Design review of a nanobody against a DUF4180 domain-containing protein

The target, a DUF4180 domain-containing protein from an uncultured Porphyromonas species: MKVQTHQVGGRLLAEILSDQVILGTVEDALDLIGNMSYQGFDGVMVYEHNVPPEFFVLRNRLAGEILQKFAQYALSLTLIGDFGPYASPSLRDFIRESNARGQIRFVSTLEEALR

The starting nanobody (VHH): QVQLVESGGGLVQAGGSLRLSCAASGNISGIAVMGWYRQTPGSQRELVATIRGFLRGRAGNTNYVDSVKGRFTISGDNAKNTVYLQMSSLKPEDTAVYYCNLQGLPFPKKEEYDYWGQGTQVTVSS

Co-folded model of the target and the binder:
Amino acid sequence: MKVQTHQVGGRLLAEILSDQVILGTVEDALDLIGNMSYQGFDGVMVYEHNVPPEFFVLRNRLAGEILQKFAQYALSLTLIGDFGPYASPSLRDFIRESNARGQIRFVSTLEEALR
Amino acid sequence: QVQLVESGGGLVQAGGSLRLSCAASGNISGIAVMGWYRQTPGSQRELVATIRGFLRGRAGNTNYVDSVKGRFTISGDNAKNTVYLQMSSLKPEDTAVYYCNLQGLPFPKKEEYDYWGQGTQVTVSS
Repeated sequence: MKVQTHQVGGRLLAEILSDQVILGTVEDALDLIGNMSYQGFDGVMVYEHNVPPEFFVLRNRLAGEILQKFAQYALSLTLIGDFGPYASPSLRDFIRESNARGQIRFVSTLEEALR
Repeated sequence: QVQLVESGGGLVQAGGSLRLSCAASGNISGIAVMGWYRQTPGSQRELVATIRGFLRGRAGNTNYVDSVKGRFTISGDNAKNTVYLQMSSLKPEDTAVYYCNLQGLPFPKKEEYDYWGQGTQVTVSS
């Protein structure tokens, strides 16, 4: 798994460079959190294709369980992609609330993730 | 096999200050998040503050529940494997048993572990 390091405002952020699903299960999330935290990262940025489509179906609880682990170990997570295809009122509200809190962000470009 | 020992609780008047300490001993491996939780009778333990990263010689990333932001400060002394909670501007609603917690995710092992101290009473009188 390739990782690009970014330093933003005193924070060290890991950009995951992979064509694969990286966060498919809670176990995948723990592996990523353990590895990135061990290397000293404060946050992780993944692309939309690094999560399964089920991530965006809120009723299946996958997203909630994964995101709860990032919060538990105080590692930020940013998803970079186009979330319009998943649009539902509940998902749009969830994204807006999540972006306002800042621990878990949904953004459209790497430039936005680095702000 | 990690042991956590809290100290520093007690009785204090509203507006006063206390400093809680939690010393960790034993084998701590991987990523550890230490923190303080508090509990009143009949309620679940609630998060107060966490600190991540200080056990690996870093300054640590901190997080606070909204009700204590600006009043409480969590910090760590990596050389003593100890975290502190500096509590200022104390209010009667801060009265609780405060518990130290260590949550760990060993690397490369992935089985989480979770240790708690015995608790220390903080009582804030009006």

The site was mostly helical. It offered the hydrophobic target residues L30, I33, Y38 and Y73, the small G34, the polar N35, S37 and Q72, and the charged E27, D31 and K69, alongside loops containing G40, D42 and A74. Numbering is sequential along each chain and follows no antibody scheme. Every structure and outcome here was computed, and none was measured. The starting nanobody could not be placed reliably on the target.

The first design, V33A in the binder's CDR1, had lower predicted affinity than the start. The edit shortened a branched hydrophobic side chain, but neither version had a dependable pose from which to read contacts.

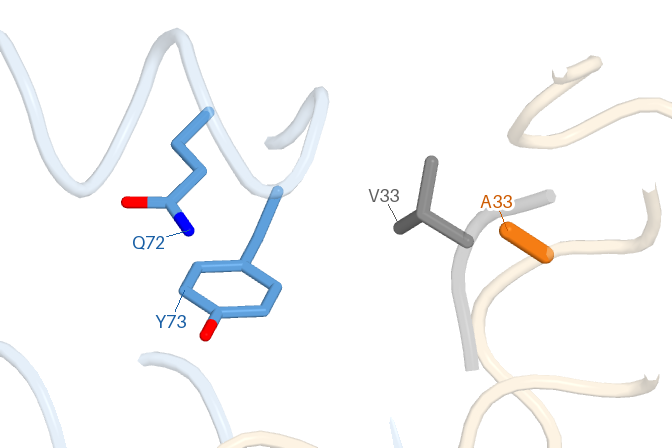
V33A is shown with the old side chain in gray, the new one in orange and target residues Q72 and Y73 in blue. Here and below, any dashes link polar atoms that lie close in one sampled model; the discussion ignores those that don't recur across predictions.

V33S, at the same position, was also expected to hurt. A small polar side chain left the binding mode just as uncertain, and valine stayed.

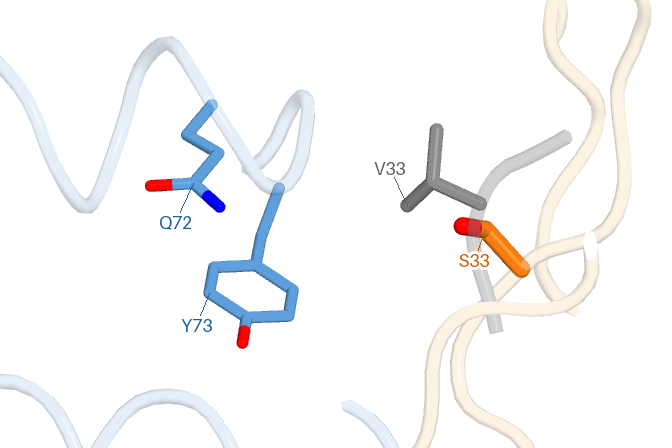
V33S is shown with target Q72 and Y73.

R52M/K110N was predicted to be deleterious relative to the start. It removed a positive charge from each of CDR2 and CDR3 without producing a defined complex.

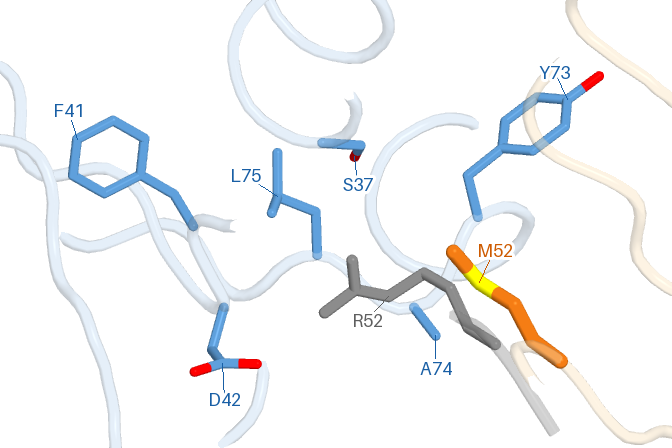
R52M is shown with target residues including S37, Y73 and A74.

I31F/R52L was less likely to bind than the start, by the model. With an aromatic ring in CDR1 and a hydrophobic replacement for the CDR2 arginine, the binder still found no settled position.

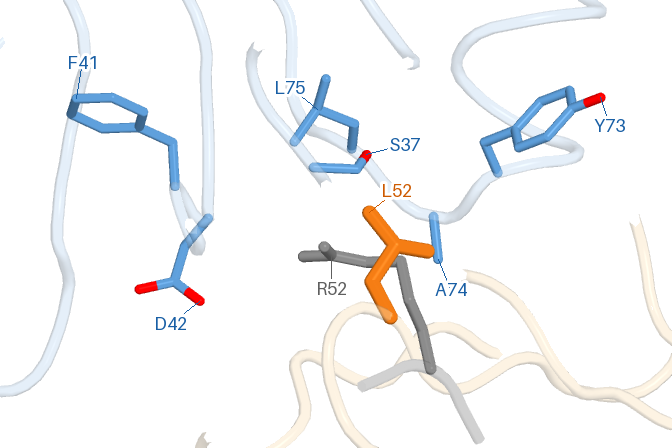
R52L is shown with target residues including S37, Y73 and A74.

R52D/R58Y was expected to reduce affinity. It reversed one CDR2 charge and exchanged another for a ring, again with no trustworthy contacts to explain the result.

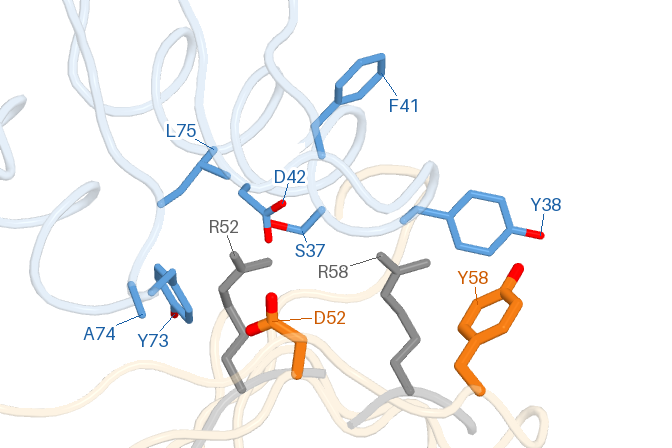
R52D/R58Y is shown with target residues including S37, Y38, D42 and Y73.

With I31L/Q103Y, predicted affinity was lower than at the start. Altered branching in CDR1 and a bulkier residue in CDR3 left the placement unresolved.

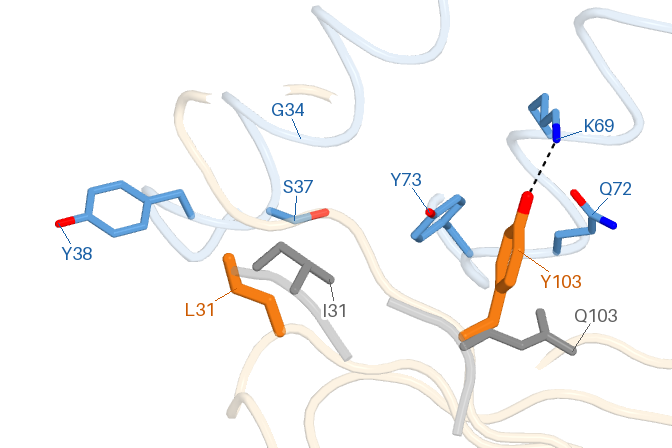
I31L/Q103Y is shown with target residues including S37, Y38, Q72 and Y73.

V33L/E112A was expected to hurt as well. It enlarged the CDR1 valine and removed a CDR3 carboxylate, and no clear interface emerged. The starting sequence remained the best design so far.

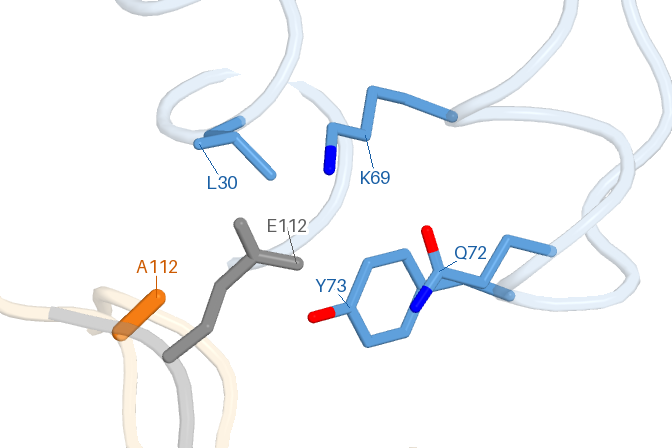
E112A is shown with target L30, K69, Q72 and Y73.

R52K/P106S had far higher predicted affinity than the start and became the best design so far. The binder now took a well-defined pose. Its K52 hydrogen-bonded to target S37 and to the backbone of target Y73 and A74, while lying against those last two residues. Lysine keeps arginine's charge but ends in a compact donor group, which may have suited this spot better. Binder S106 made no lasting contact, although replacing proline could have freed CDR3 to change shape. Neither edit was tried alone, so the gain belongs to the pair, and both were carried forward.

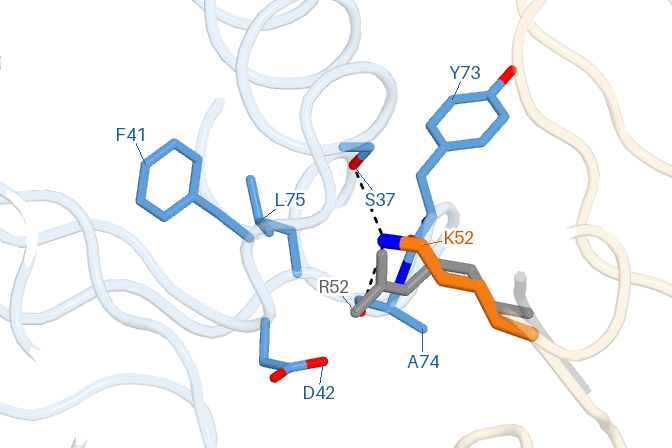
R52K is shown with target residues including S37, Y73 and A74.

I31S, made on that background, was predicted to be strongly deleterious. Binder I31 had rested against target S37 and Y73, and with serine the complex was no longer well defined. A short hydroxyl side chain probably could not replace isoleucine's nonpolar surface.

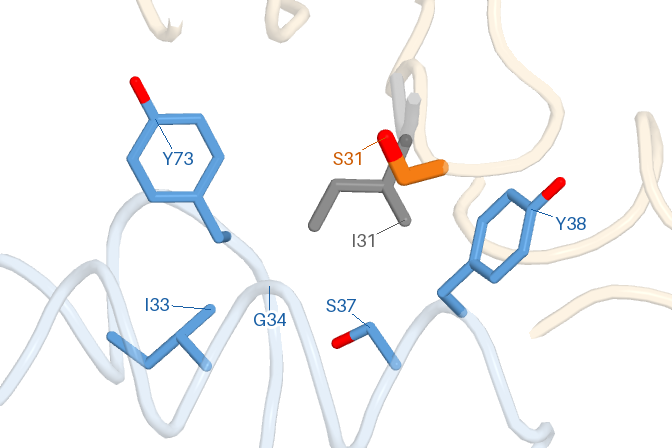
I31S, laid onto the earlier design's pose, is shown with target residues including S37, Y38 and Y73.

L105N was expected to reduce affinity greatly. Binder L105 had reached from CDR3 to target L30 and Y73, whereas the variant could not be placed reliably. Asparagine is close to leucine in size, so the likely cost was putting a polar amide on a hydrophobic patch.

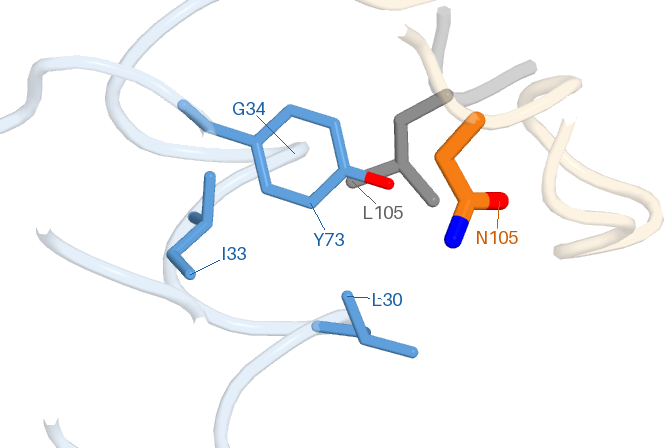
L105N is shown with target L30, I33, G34 and Y73.

V33R/F107Y was less likely to bind, by the model, than the best design so far. Binder V33 had touched target Y73, but R33 found no consistent partner. The ring at binder position 107 stayed on target Y38 and exchanged N35 for G34. Binder K52 also lost its hydrogen bonds to target S37 and the Y73 backbone, along with its packing against Y73. A long cationic side chain at 33 may have disturbed the lysine, though this design did not separate the edits.

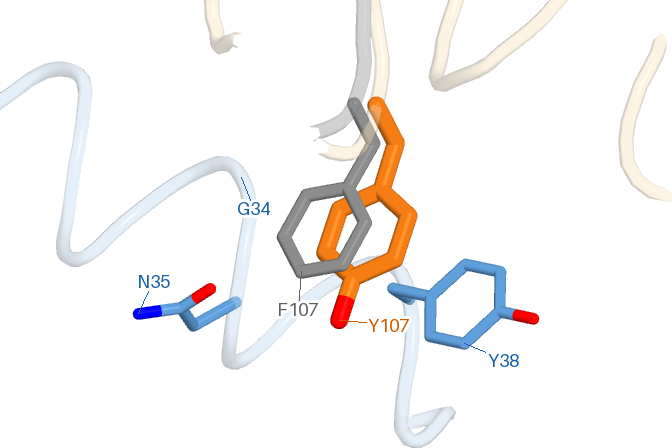
F107Y is shown with target G34, N35 and Y38.

K52N/R56S gave lower predicted affinity. Binder N52 still touched target A74 but made none of the lysine's hydrogen bonds, plausibly because it was too short. Binder S56 lost the arginine's hydrogen bond to the backbone of target Y38. Either loss could have contributed.

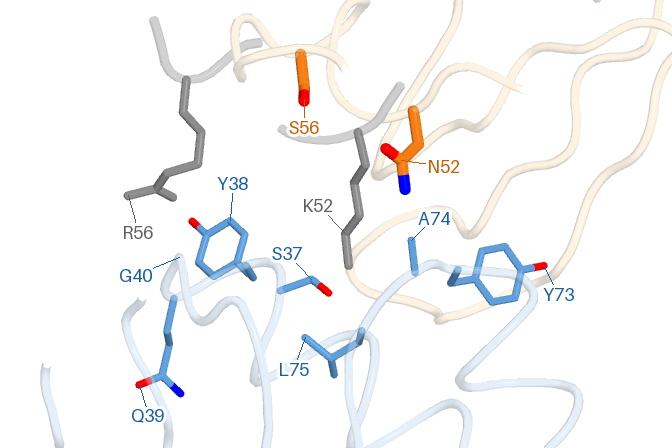
K52N/R56S is shown with target residues including S37, Y38, Y73 and A74.

L105A/F107Y was expected to hurt severely. Binder L105 had covered target L30 and Y73, and binder F107 had met N35 and Y38, but no dependable pose survived the edits. The resemblance to L105N suggested that losing leucine's hydrophobic bulk mattered, although the tyrosine may have added to the cost.

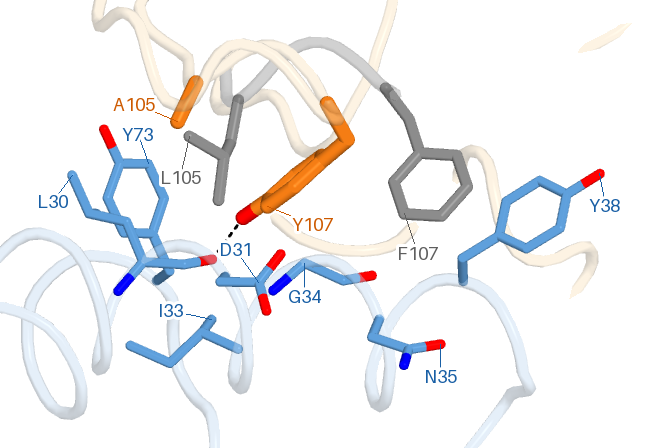
L105A/F107Y is shown with target residues including L30, N35, Y38 and Y73.

R56N/F107Y was predicted to be beneficial, and both edits joined R52K/P106S in the best design so far. Binder N56 gave up the arginine's hydrogen bond to the target Y38 backbone and made no regular contact in its place. Binder Y107 kept the ring against Y38 but no longer met N35. These contacts did not explain the gain, but they indicated that the hydrogen bond from position 56 was dispensable.

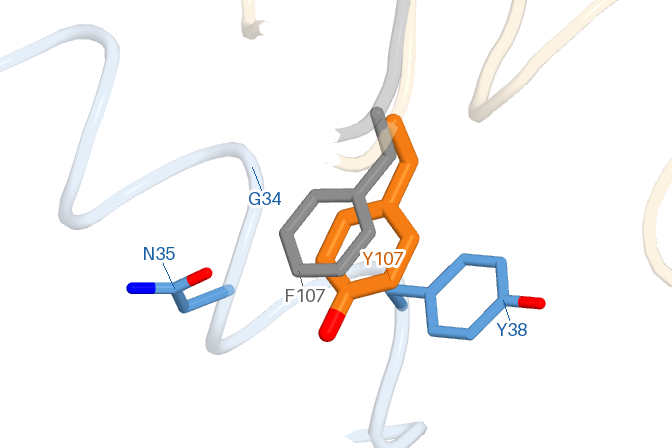
F107Y is drawn with target G34, N35 and Y38.

G30F in CDR1 was expected to enhance affinity and was carried forward. Neither glycine nor phenylalanine held a persistent contact with the target, and the differences appeared elsewhere. Binder I31 gained packing against target G34, binder Y107 against target D31, and binder K110 against target E27, while K110 lost a hydrogen bond to target N35. The effect was presumably indirect, perhaps because replacing a flexible glycine restricted CDR1 and adjusted how the binder sat.

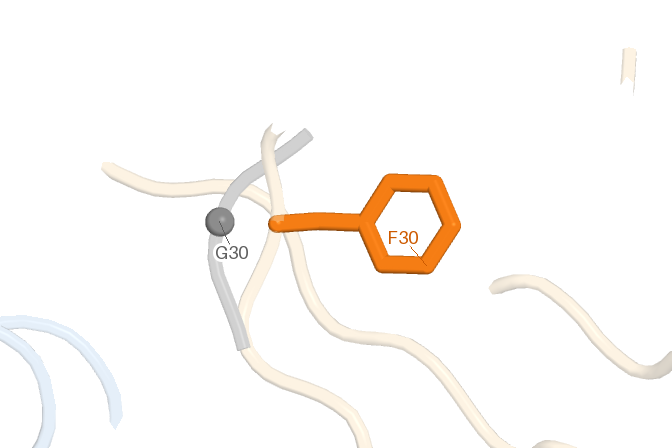
G30F is shown with no target residue near enough to be drawn.

L55I in CDR2 was predicted to be neutral. Isoleucine leaned on target Y38, where leucine had made no consistent contact in the best design so far. The added contact brought no evident advantage, and leucine was kept.

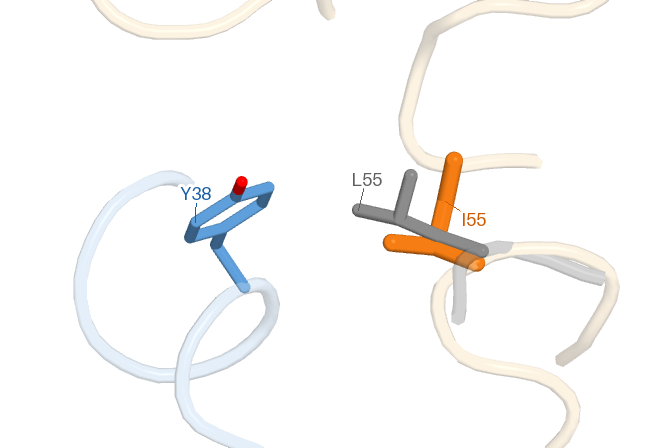
L55I is shown with target Y38.

Y107F, which restored the original CDR3 residue, had higher predicted affinity and was retained. In the best design so far, binder Y107 had lain along target D31, G34 and N35, and phenylalanine kept these contacts while adding Y38. Binder V33 gained contact with target A74, and the binder's framework residue N61 gained hydrogen bonds to the backbone of target D42 and A74. Binder R58 stopped packing against target G40. Without a hydroxyl to accommodate, the ring may have fitted the helix more closely. This also suggested that R56N had supplied the earlier benefit of R56N/F107Y, though G30F had changed the background in between.

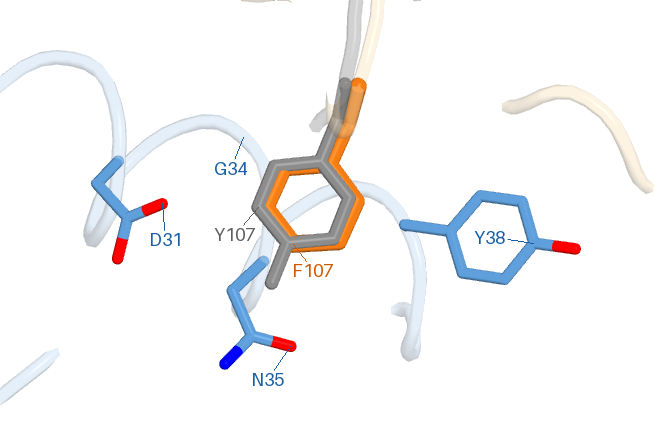
Y107F is shown with target D31, G34, N35 and Y38.

The best design overall was G30F/R52K/R56N/P106S, with a confidently modelled interface and far higher predicted affinity than the start: QVQLVESGGGLVQAGGSLRLSCAASGNISFIAVMGWYRQTPGSQRELVATIKGFLNGRAGNTNYVDSVKGRFTISGDNAKNTVYLQMSSLKPEDTAVYYCNLQGLSFPKKEEYDYWGQGTQVTVSS

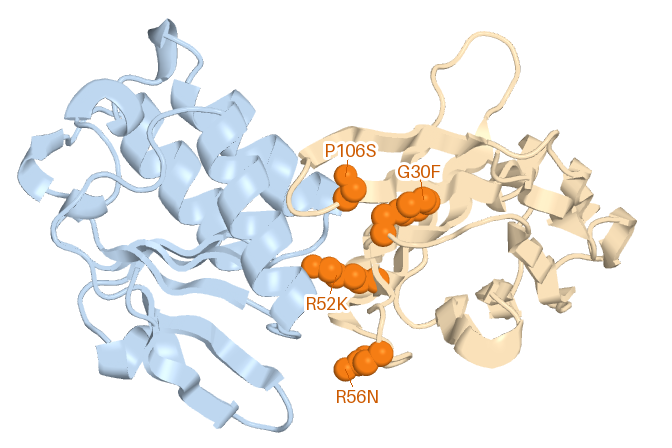
The whole final complex is shown with the target in pale blue, the binder in pale orange and the side chains that differ from the start as orange spheres.

Against this target, the predictions favored hydrophobic side chains on the helical surface. In the final complex, binder L105 lay on target L30, I33 and Y73, binder I31 on target S37 and Y38, and binder V33 on target Y73 and A74. The evidence was clearest at 31 and 105, where single polar replacements sharply lowered predicted affinity. At binder position 107, over target G34 and Y38, phenylalanine was preferred to tyrosine in the only direct comparison. Binder F54 added packing against target S37 and G40, and L55, which could equally be isoleucine when tested, ended up against Y38.

Around that surface, the favored design supplied hydrogen bonds and complementary charges. Binder K52 bonded to target S37 and the Y73 backbone, N61 to the target's loop backbone, and Q103 to target Q72. Salt bridges joined binder R58 to target D42, binder K110 to target E27 and D31, and binder E112 to target K69. None of these binder positions was edited alone, so their individual worth remained uncertain.

The predictions therefore favor keeping lysine at binder position 52 together with serine at 106, and retaining F30 and N56 even though, like S106, they made no steady contact. They argue against polar or small residues at 31 and 105. More tentatively, they argue against replacing V33 or removing the charges at 58, 110 and 112, since every design that did so was expected to hurt, although most of those were compared before a reliable pose existed.